# Antibody recognition of a helical surface on dihydroorotate dehydrogenase

The antibody covered a largely helical surface of bacterial dihydroorotate dehydrogenase, where arginines and glutamates lay alongside aromatic and aliphatic side chains. Every structure and binding outcome described here was predicted by computation, and none was measured.

Target sequence: MSLLIIGADRINALIPRLEEIGATRITHWPARNSKTAKNTIPRHVDAVLFFTDFLHHTAARKIKSQVKQLGIPAIYSRRNWSELAEQMQRLPR

Starting antibody Fv: VH: QVQLVQSGAEVKKPGASVKVSCKASGYTFTSKSIHWVRQAPGQGLEWIGYIHPKTGSTYYNQKFKNRVTMTRDTSTSTAYMELSRLRSEDTAVYYCARLRLLPPSGALMLDIWGQGTTLTVSS VL: DIQMTQSPSSLSASVGDRVTITCKASQSLSDYGLNYLNWYQQKPGKAPKLLIYAASNLESGVPSRFSGSGSGTDFTLTISPVQAEDFATYYCQQELDTPWTFGAGTKLELK

A model of the two together, with the target as the first chain:
């Protein structure tokens, strides 16, 4: 599964955990400012994770619109592993 | 019973290569990453890197500067670590270890270790 | 790279003593609601054995005389009371960021 992560400053600790549960490719956009809103979601992305903490509102809204247009699954989580792991179970596969 | 069984001791000269095997049994080999850790005589533990057996994806400690290659054979449930251009300071016991993730807590740990493979590099 | 500093490097104890081993990280090991710190025991000629994961959780089959605590940069392994089979070397290990790193070890010896 190719996962796009939107938000959070650092995700280094998550990478081995996400790989172990099936994320074969991980792309990270910190989304600290509105410039991220101009990014186009790569074609290889199978799912999007939004971290709701520390997320620029305008960038998040623009990316959510792309996610809806593309019909790819999205999950939302705070920066807490227990919550994240629970949300990851909702993704297909 | 979960086990990691490693290949036997190796004696090599500087400049040679060594390939250590780690055969897994008692669990689904492709479900968990295999890590490699070494320990020089009288010294502590040093992490080398890992391979995920399902995908073949690897990550290497940069200290090894393209001298290490990790592979696996899913048909024999065996992971391999090859170290090239050997130096005397590569003399160590080499361990393979299985990664465990506990999803509720998110903890990662090396829960099952092989018995170790002694490598001696001397002229 | 995250440096792990264990202290002391060695200590002597008698059976029945309480011993404390400390581990300090060069940066916080707490993020995402987790403490990215494990403890291992190693006896001579043997592979390391997992004792404690996520700073404070006891691995199955490990006696309750072992305990771990701490957060951020400062972590502690406590053995109370020390038993004859506890004379070994103890390593802390961070799993926050690659490369994963271990402390230099603390050798616990019979007094």
């Amino acid at each position: 599964m190719s996962l796009l992560i939107i938000g959070a400053d650092r995700i280094n600790a998550l990478i081995p955990r996400l790989e172990e549960i099936g994320a074969t490719r991980i792309t990270h956009w910190p989304a600290r400012n509105s410039k991220t809103a101009k990014n186009t979601i790569p074609r290889h992305v199978d799912a999007v994770l939004f971290f709701t903490d520390f997320l620029h509102h305008t960038a998040a809204r623009k990316i959510k619109s792309q996610v809806k247009q593309l019909g790819i699954p999205a999950i939302y989580s705070r920066r807490n592993w227990s919550e994240l792991a629970e949300q990851m179970q909702r993704l297909p596969r | 019973q979960v086990q990691l069984v490693q290949s036997g001791a190796e004696v090599k000269k500087p400049g040679a290569s060594v390939k250590v095997s780690c055969k897994a049994s008692g669990y689904t080999f492709t479900s968990k990453s295999i890590h490699w850790v070494r320990q020089a005589p009288g010294q502590g533990l040093e992490w080398i890197g890992y391979i995920h057996p399902k995908t073949g994806s690897t990550y290497y400690n940069q200290k090894f500067k393209n001298r290490v290659t990790m592979t696996r054979d899913t048909s024999t449930s065996t992971a391999y670590m090859e170290l090239s251009r050997l130096r005397s300071e590569d003399t160590a016991v080499y361990y393979c270890a299985r990664l465990r993730l506990l999803p509720p807590s998110g903890a990662l740990m090396l829960d099952i270790w092989g018995q170790g493979t002694t490598l001696t590099v001397s002229s | 790279d995250i440096q792990m500093t264990q202290s002391p490097s060695s200590l002597s104890a008698s059976v029945g003593d309480r011993v404390t081993i400390t581990c300090k990280a060069s940066q916080s090991l707490s993020d995402y609601g987790l403490n990215y710190l494990n403890w291992y025991q190693q006896k001579p000629g043997k592979a390391p054995k997992l004792l404690i994961y996520a700073a404070s959780n006891l691995e199955s089959g490990v006696p309750s005389r072992f305990s771990g605590s701490g957060s951020g940069t400062d972590f502690t392994l406590t053995i109370s009371p020390v038993q004859a089979e506890d004379f070994a070397t103890y390593y802390c290990q961070q799993e926050l960021d690659t490369p994963w790193t271990f402390g230099a070890g603390t050798k616990l010896e019979l007094k």

Residues were numbered sequentially along each chain, without an antibody numbering scheme. Each candidate was built on the running best, initially the starting Fv, and compared with it.

## 1. Heavy-chain S105→V and light-chain Y32→E

With S105→V and Y32→E in place, predicted binding was far weaker. Heavy-chain S105, in CDR-H3, had only grazed target W81. Light-chain Y32, in CDR-L1, had rested against target L14, F51 and R79 and hydrogen-bonded to the R10 and W81 backbones. The candidate could not be placed reliably, but glutamate plausibly suited this partly hydrophobic site poorly.

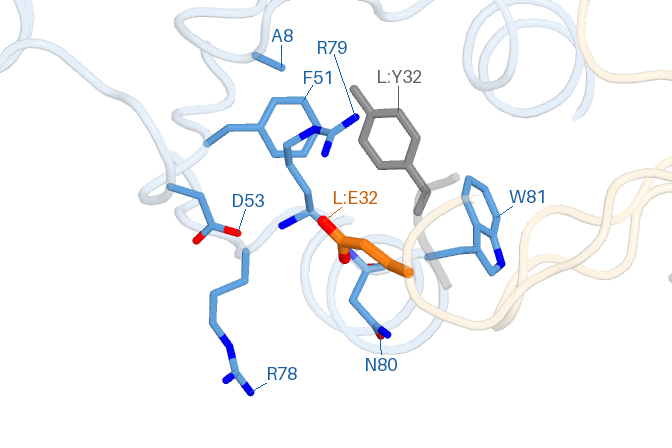
Light-chain Y32→E overlaid on the earlier pose, with the old side chain gray, the new orange, and target residues including F51, R79 and W81 blue. The close-ups each come from a single predicted structure, whose polar contacts are dashed; the description keeps to bonds found in a majority of the models.

## 2. Heavy-chain S33→Y and S105→T

The S33→Y and S105→T candidate was computed to be strongly detrimental. In CDR-H1, S33 had hydrogen-bonded to target E20 through both backbone and side chain, whereas S105 was peripheral. Tyrosine may have crowded the glutamate, although no dependable pose emerged to show this.

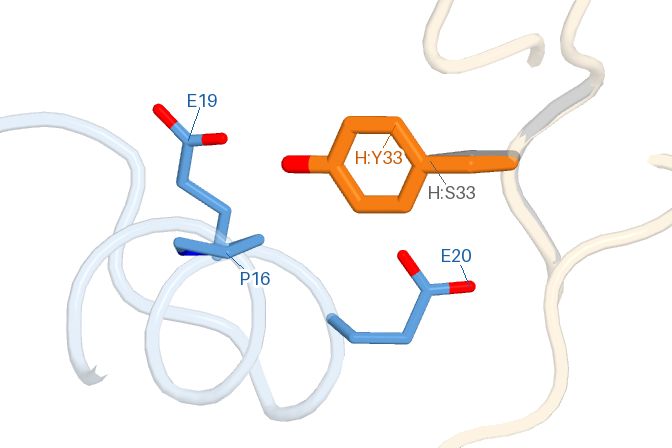
Heavy-chain S33→Y overlaid on the earlier pose, beside target P16, E19 and E20.

## 3. Heavy-chain P103→Y and P104→A

Together, P103→Y and P104→A greatly helped predicted binding, and both were carried forward. In CDR-H3, Y103 kept proline's backbone hydrogen bond to target W81, added another to the A85 backbone, and lay against I21, W81, A85, M88 and Q89. Heavy-chain A104, like its predecessor, only brushed target W81 and S82. Burying more nonpolar surface or freeing the loop from proline's constraints could each have contributed.

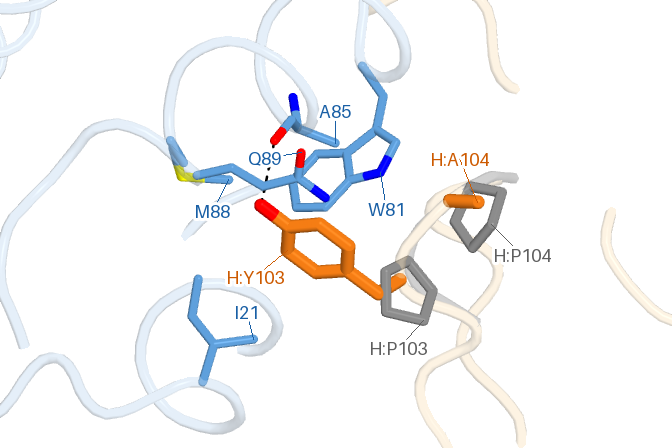
Heavy-chain P103→Y and P104→A with target I21, W81, A85, M88 and Q89.

## 4. Heavy-chain G106→D and light-chain Y32→V

With G106→D and Y32→V, affinity was estimated to be far below that of the running best. The backbone of heavy-chain G106 had hydrogen-bonded to target R17. Aspartate might have distorted that part of CDR-H3, while valine offered much less packing surface than the light-chain tyrosine. The new arrangement remained uncertain.

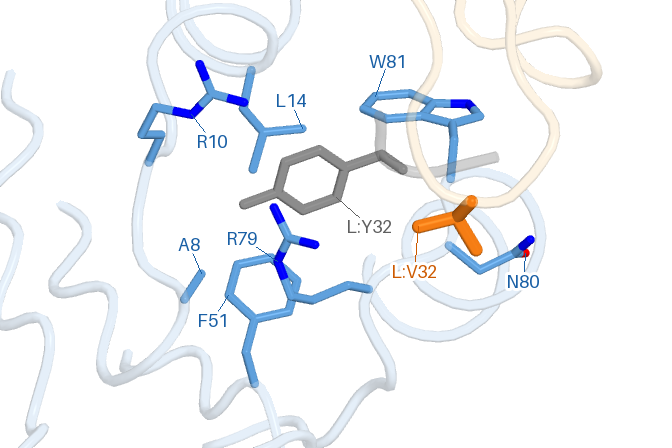
Light-chain Y32→V overlaid on the earlier pose, near target L14, F51 and R79.

## 5. Heavy-chain L108→D and light-chain L96→I

With L108→D and L96→I in place, modelled binding was much weaker. Heavy-chain L108 had covered target P16 and R17, and light-chain L96, in CDR-L3, had shared a backbone hydrogen bond with target A13. No reliable pose resulted. Despite the nearby arginine, aspartate may have been a poor exchange for nonpolar packing.

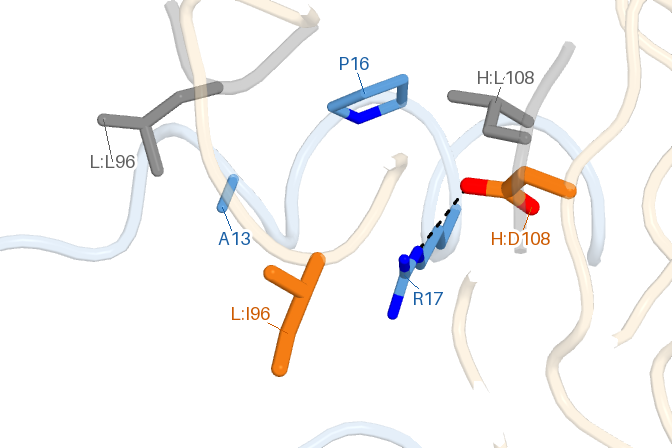
Heavy-chain L108→D and light-chain L96→I with target A13, P16 and R17.

## 6. Heavy-chain S105→W and light-chain Y32→S

The predicted effect of S105→W with Y32→S was severely detrimental. Heavy-chain W105 still only skimmed target W81. Light-chain S32 lost the tyrosine's interactions and scarcely reached target N80, while neighbouring light-chain D31 lost its salt bridge to target R79. Removing the ring appeared to loosen CDR-L1, and new CDR-H2 contacts with target E19 and T24 did not compensate.

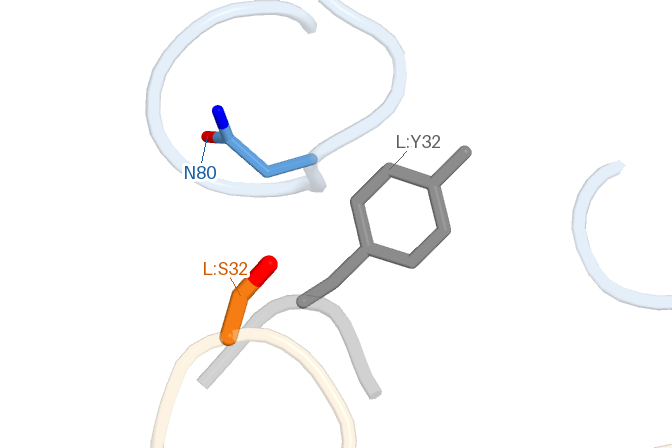
Light-chain Y32→S beside target N80, with the old binder overlaid on the new pose.

## 7. Heavy-chain L108→W and light-chain Y32→T

The L108→W and Y32→T substitutions greatly hurt predicted binding. Threonine was probably too short to replace the ring against target L14 and F51, and tryptophan may have overfilled leucine's place beside target P16 and R17. Without a trustworthy pose, both explanations remained tentative.

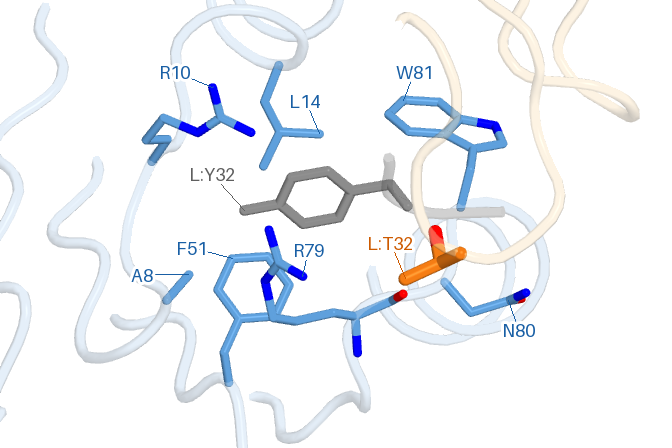
Light-chain Y32→T overlaid on the earlier pose, near target L14, F51 and W81.

## 8. Heavy-chain H52→N and light-chain Y36→M

The H52→N and Y36→M candidate had a higher estimated affinity and became the running best. In CDR-H2, H52 had leaned on target E20 and hydrogen-bonded to the E19 backbone, whereas asparagine hardly reached E19. Light-chain M36 preserved tyrosine's packing against target A13 and R17. Elsewhere, heavy-chain A104 gained a backbone hydrogen bond to target S82, and light-chain L34 eased away from target W81. These mixed changes did not clearly explain the gain.

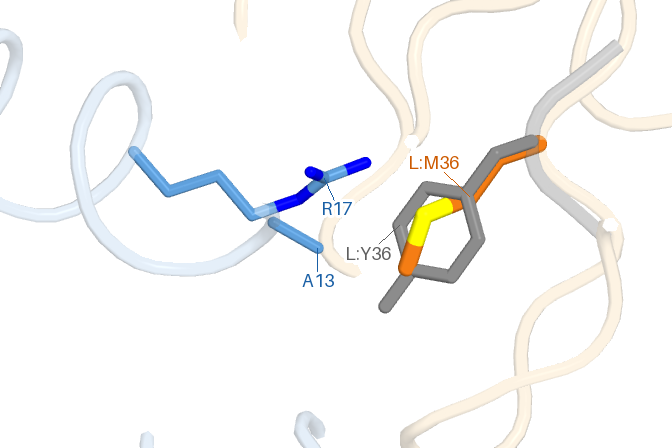
Light-chain Y36→M with target A13 and R17.

## 9. Heavy-chain L99→R and light-chain Y32→W

With L99→R and Y32→W in place, predicted binding was about the same, and neither was kept. Heavy-chain R99 retained leucine's contact with target E20 and added salt bridges to E19 and E20. Light-chain W32 still covered target L14, F51 and R79 but lacked tyrosine's hydrogen bonds to R10 and R79. Heavy-chain S33 also lost a hydrogen bond to target E20, so gains and losses may have cancelled.

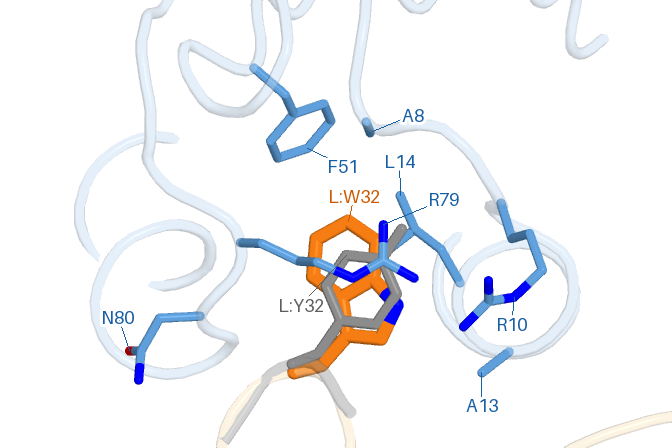
Light-chain Y32→W with target A8, L14, F51, R79 and N80.

## 10. Heavy-chain A104→D and light-chain Y32→H

The computed verdict on A104→D with Y32→H was strongly unfavorable. Heavy-chain D104 lost the backbone hydrogen bond to target S82. Light-chain H32 met only target N80, and light-chain D31 lost its salt bridges to target R10 and R79. Although aromatic, histidine seemed too small or polar to stand in for tyrosine.

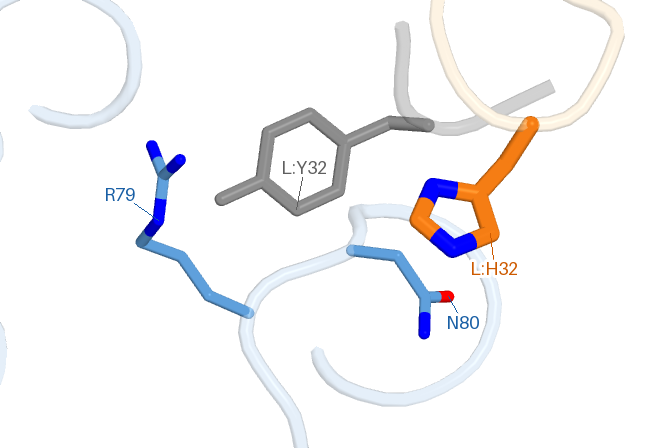
Light-chain Y32→H near target R79 and N80, with the old binder overlaid on the new pose.

## 11. Heavy-chain L99→Y and G106→I

The L99→Y and G106→I substitutions sharply reduced predicted binding. L99 had lain against target E20, and the G106 backbone had engaged target R17. The candidate found no convincing pose. Branched isoleucine may have disfavored a loop shape available to glycine, though the larger tyrosine could also have interfered.

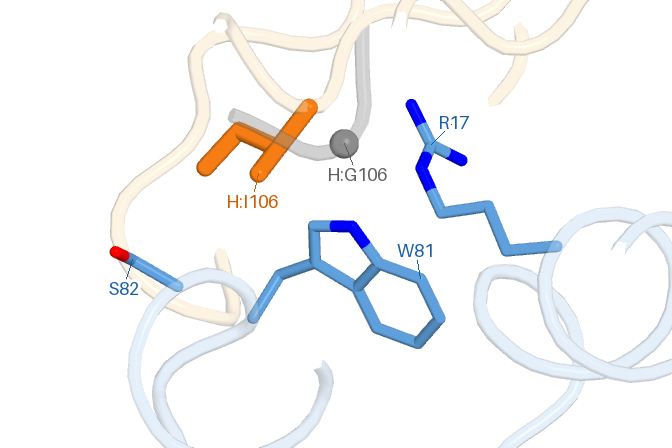
Heavy-chain G106→I with target R17, W81 and S82.

## 12. Heavy-chain Y103→V and light-chain E95→D

For Y103→V with E95→D, estimated affinity was close to that of the running best, which stood. Heavy-chain V103 kept only the packing against target I21 and the backbone hydrogen bond to W81. Light-chain D95 preserved the salt bridge to target R17, and light-chain W100 gained contact with target P16. Tyrosine's broader footprint thus appeared dispensable, at least in this pairing.

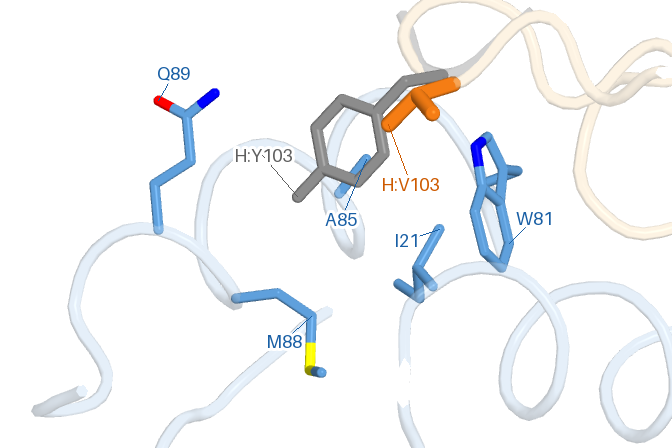
Heavy-chain Y103→V with target I21, W81, A85, M88 and Q89.

## 13. Light-chain D31→W and M36→L

With D31→W and M36→L in place, binding was expected to be far weaker. W31 settled against target A13, L14, R17 and W81 but gave up aspartate's salt bridges to R10 and R79. L36 lost most of methionine's contact with target A13 and R17. The added aromatic surface apparently could not repay these losses.

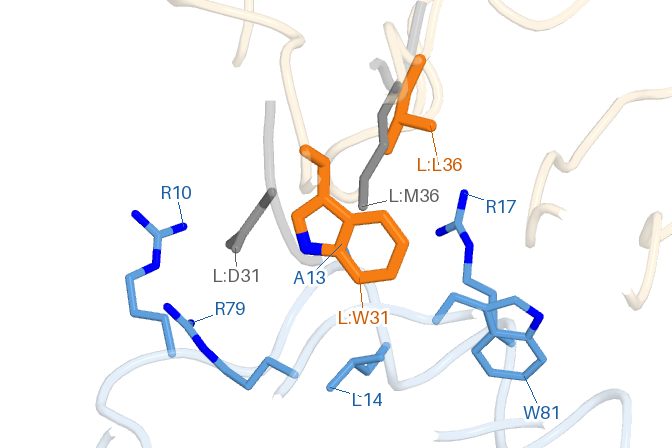
Light-chain D31→W and M36→L with target R10, A13, R17, R79 and W81.

## 14. Heavy-chain A104→F and light-chain L34→D

The A104→F and L34→D candidate was predicted to be markedly detrimental. Heavy-chain F104 traded the backbone hydrogen bond to target S82 for packing against Q89. Light-chain L34 had lightly touched target R17 and W81, whereas aspartate found no stable partner. Heavy-chain packing against target P16 and R17 also diminished, suggesting a wider shift of the interface.

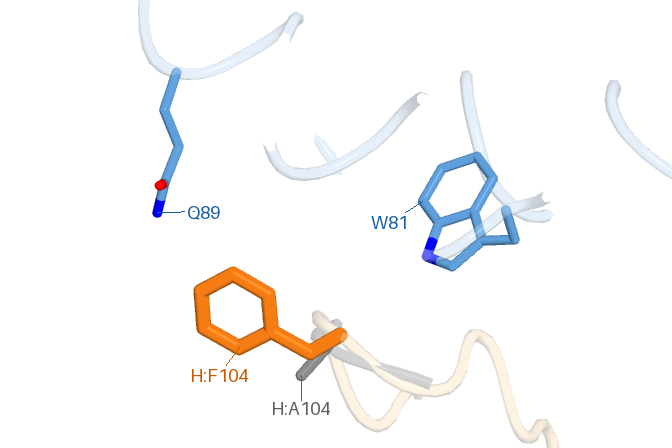
Heavy-chain A104→F with target W81 and Q89.

## 15. Heavy-chain A104→P and light-chain Y32→F

The A104→P and Y32→F substitutions hurt modelled binding. Light-chain F32 kept the ring's packing but, lacking a hydroxyl, lost the hydrogen bonds to target R10 and R79. Heavy-chain P104 still bonded to target S82, yet adjacent Y103 lost its hydrogen bonds to target W81 and A85. The missing hydroxyl, a stiffer loop or both could have been responsible.

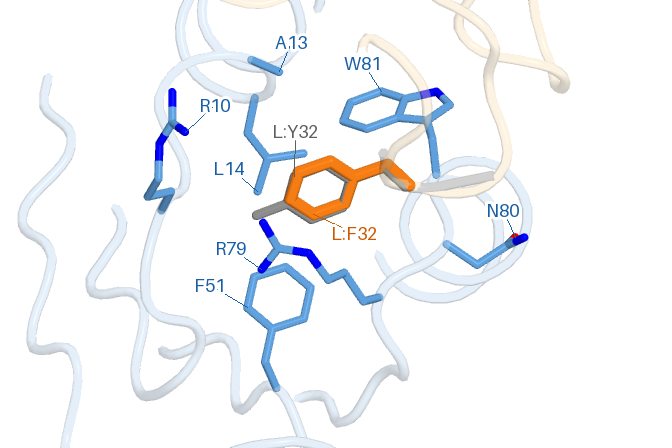
Light-chain Y32→F with target R10, L14, F51 and R79.

## 16. Heavy-chain S33→R and Y50→M

With S33→R and Y50→M, estimated affinity was lower than that of the running best. R33 formed a salt bridge to target E19 in place of serine's hydrogen bonds to E20. In CDR-H2, M50 lost tyrosine's hydrogen bond to target E19 and made no lasting contact. The new charge pair seemed worth less than the bonds it replaced.

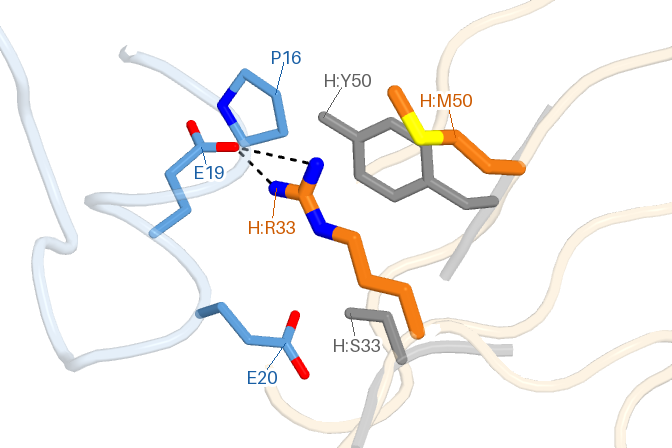
Heavy-chain S33→R and Y50→M with target P16, E19 and E20.

## What the predictions favored

The best design overall was candidate 8, with predicted binding far stronger than at the start. It carried heavy-chain H52→N, P103→Y and P104→A, and light-chain Y36→M.

Final antibody Fv: VH: QVQLVQSGAEVKKPGASVKVSCKASGYTFTSKSIHWVRQAPGQGLEWIGYINPKTGSTYYNQKFKNRVTMTRDTSTSTAYMELSRLRSEDTAVYYCARLRLLYASGALMLDIWGQGTTLTVSS VL: DIQMTQSPSSLSASVGDRVTITCKASQSLSDYGLNMLNWYQQKPGKAPKLLIYAASNLESGVPSRFSGSGSGTDFTLTISPVQAEDFATYYCQQELDTPWTFGAGTKLELK

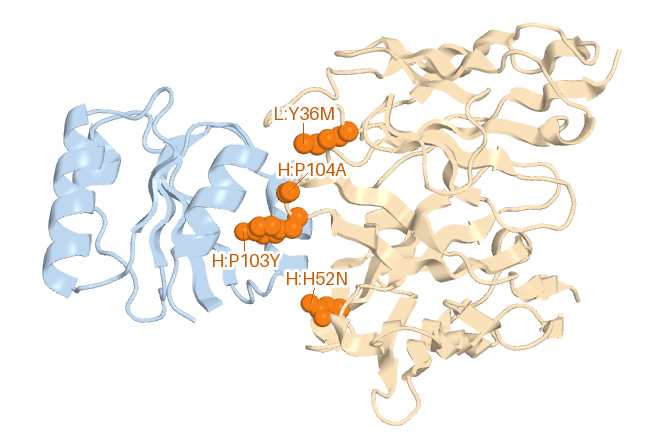
The final complex, with the target pale blue, the binder pale orange, and side chains differing from the start as orange spheres.

Because substitutions came in pairs, preferences at single positions remained inferences. In the light chain, the predictions favored a large aromatic ring at 32 against target L14, F51 and R79, with tyrosine adding hydrogen bonds and tryptophan apparently tolerated. They also favored acidic side chains at 31, facing target R10 and R79, and at 95, facing target R17. Methionine served well at 36.

In the heavy chain, they favored tyrosine or valine at 103 near target I21, followed by alanine at 104, with glycine at 106 and leucine at 108 beside target R17. Hydroxyl-bearing S33 and Y50 suited target E20 and E19, respectively.

The predictions argued against small or charged replacements for light-chain Y32, loss of the charge on light-chain D31, and large or acidic residues at heavy-chain 104, 106 and 108. Extra packing or salt bridges brought no predicted gain where they displaced the existing bonds to target R10, E20 or R79.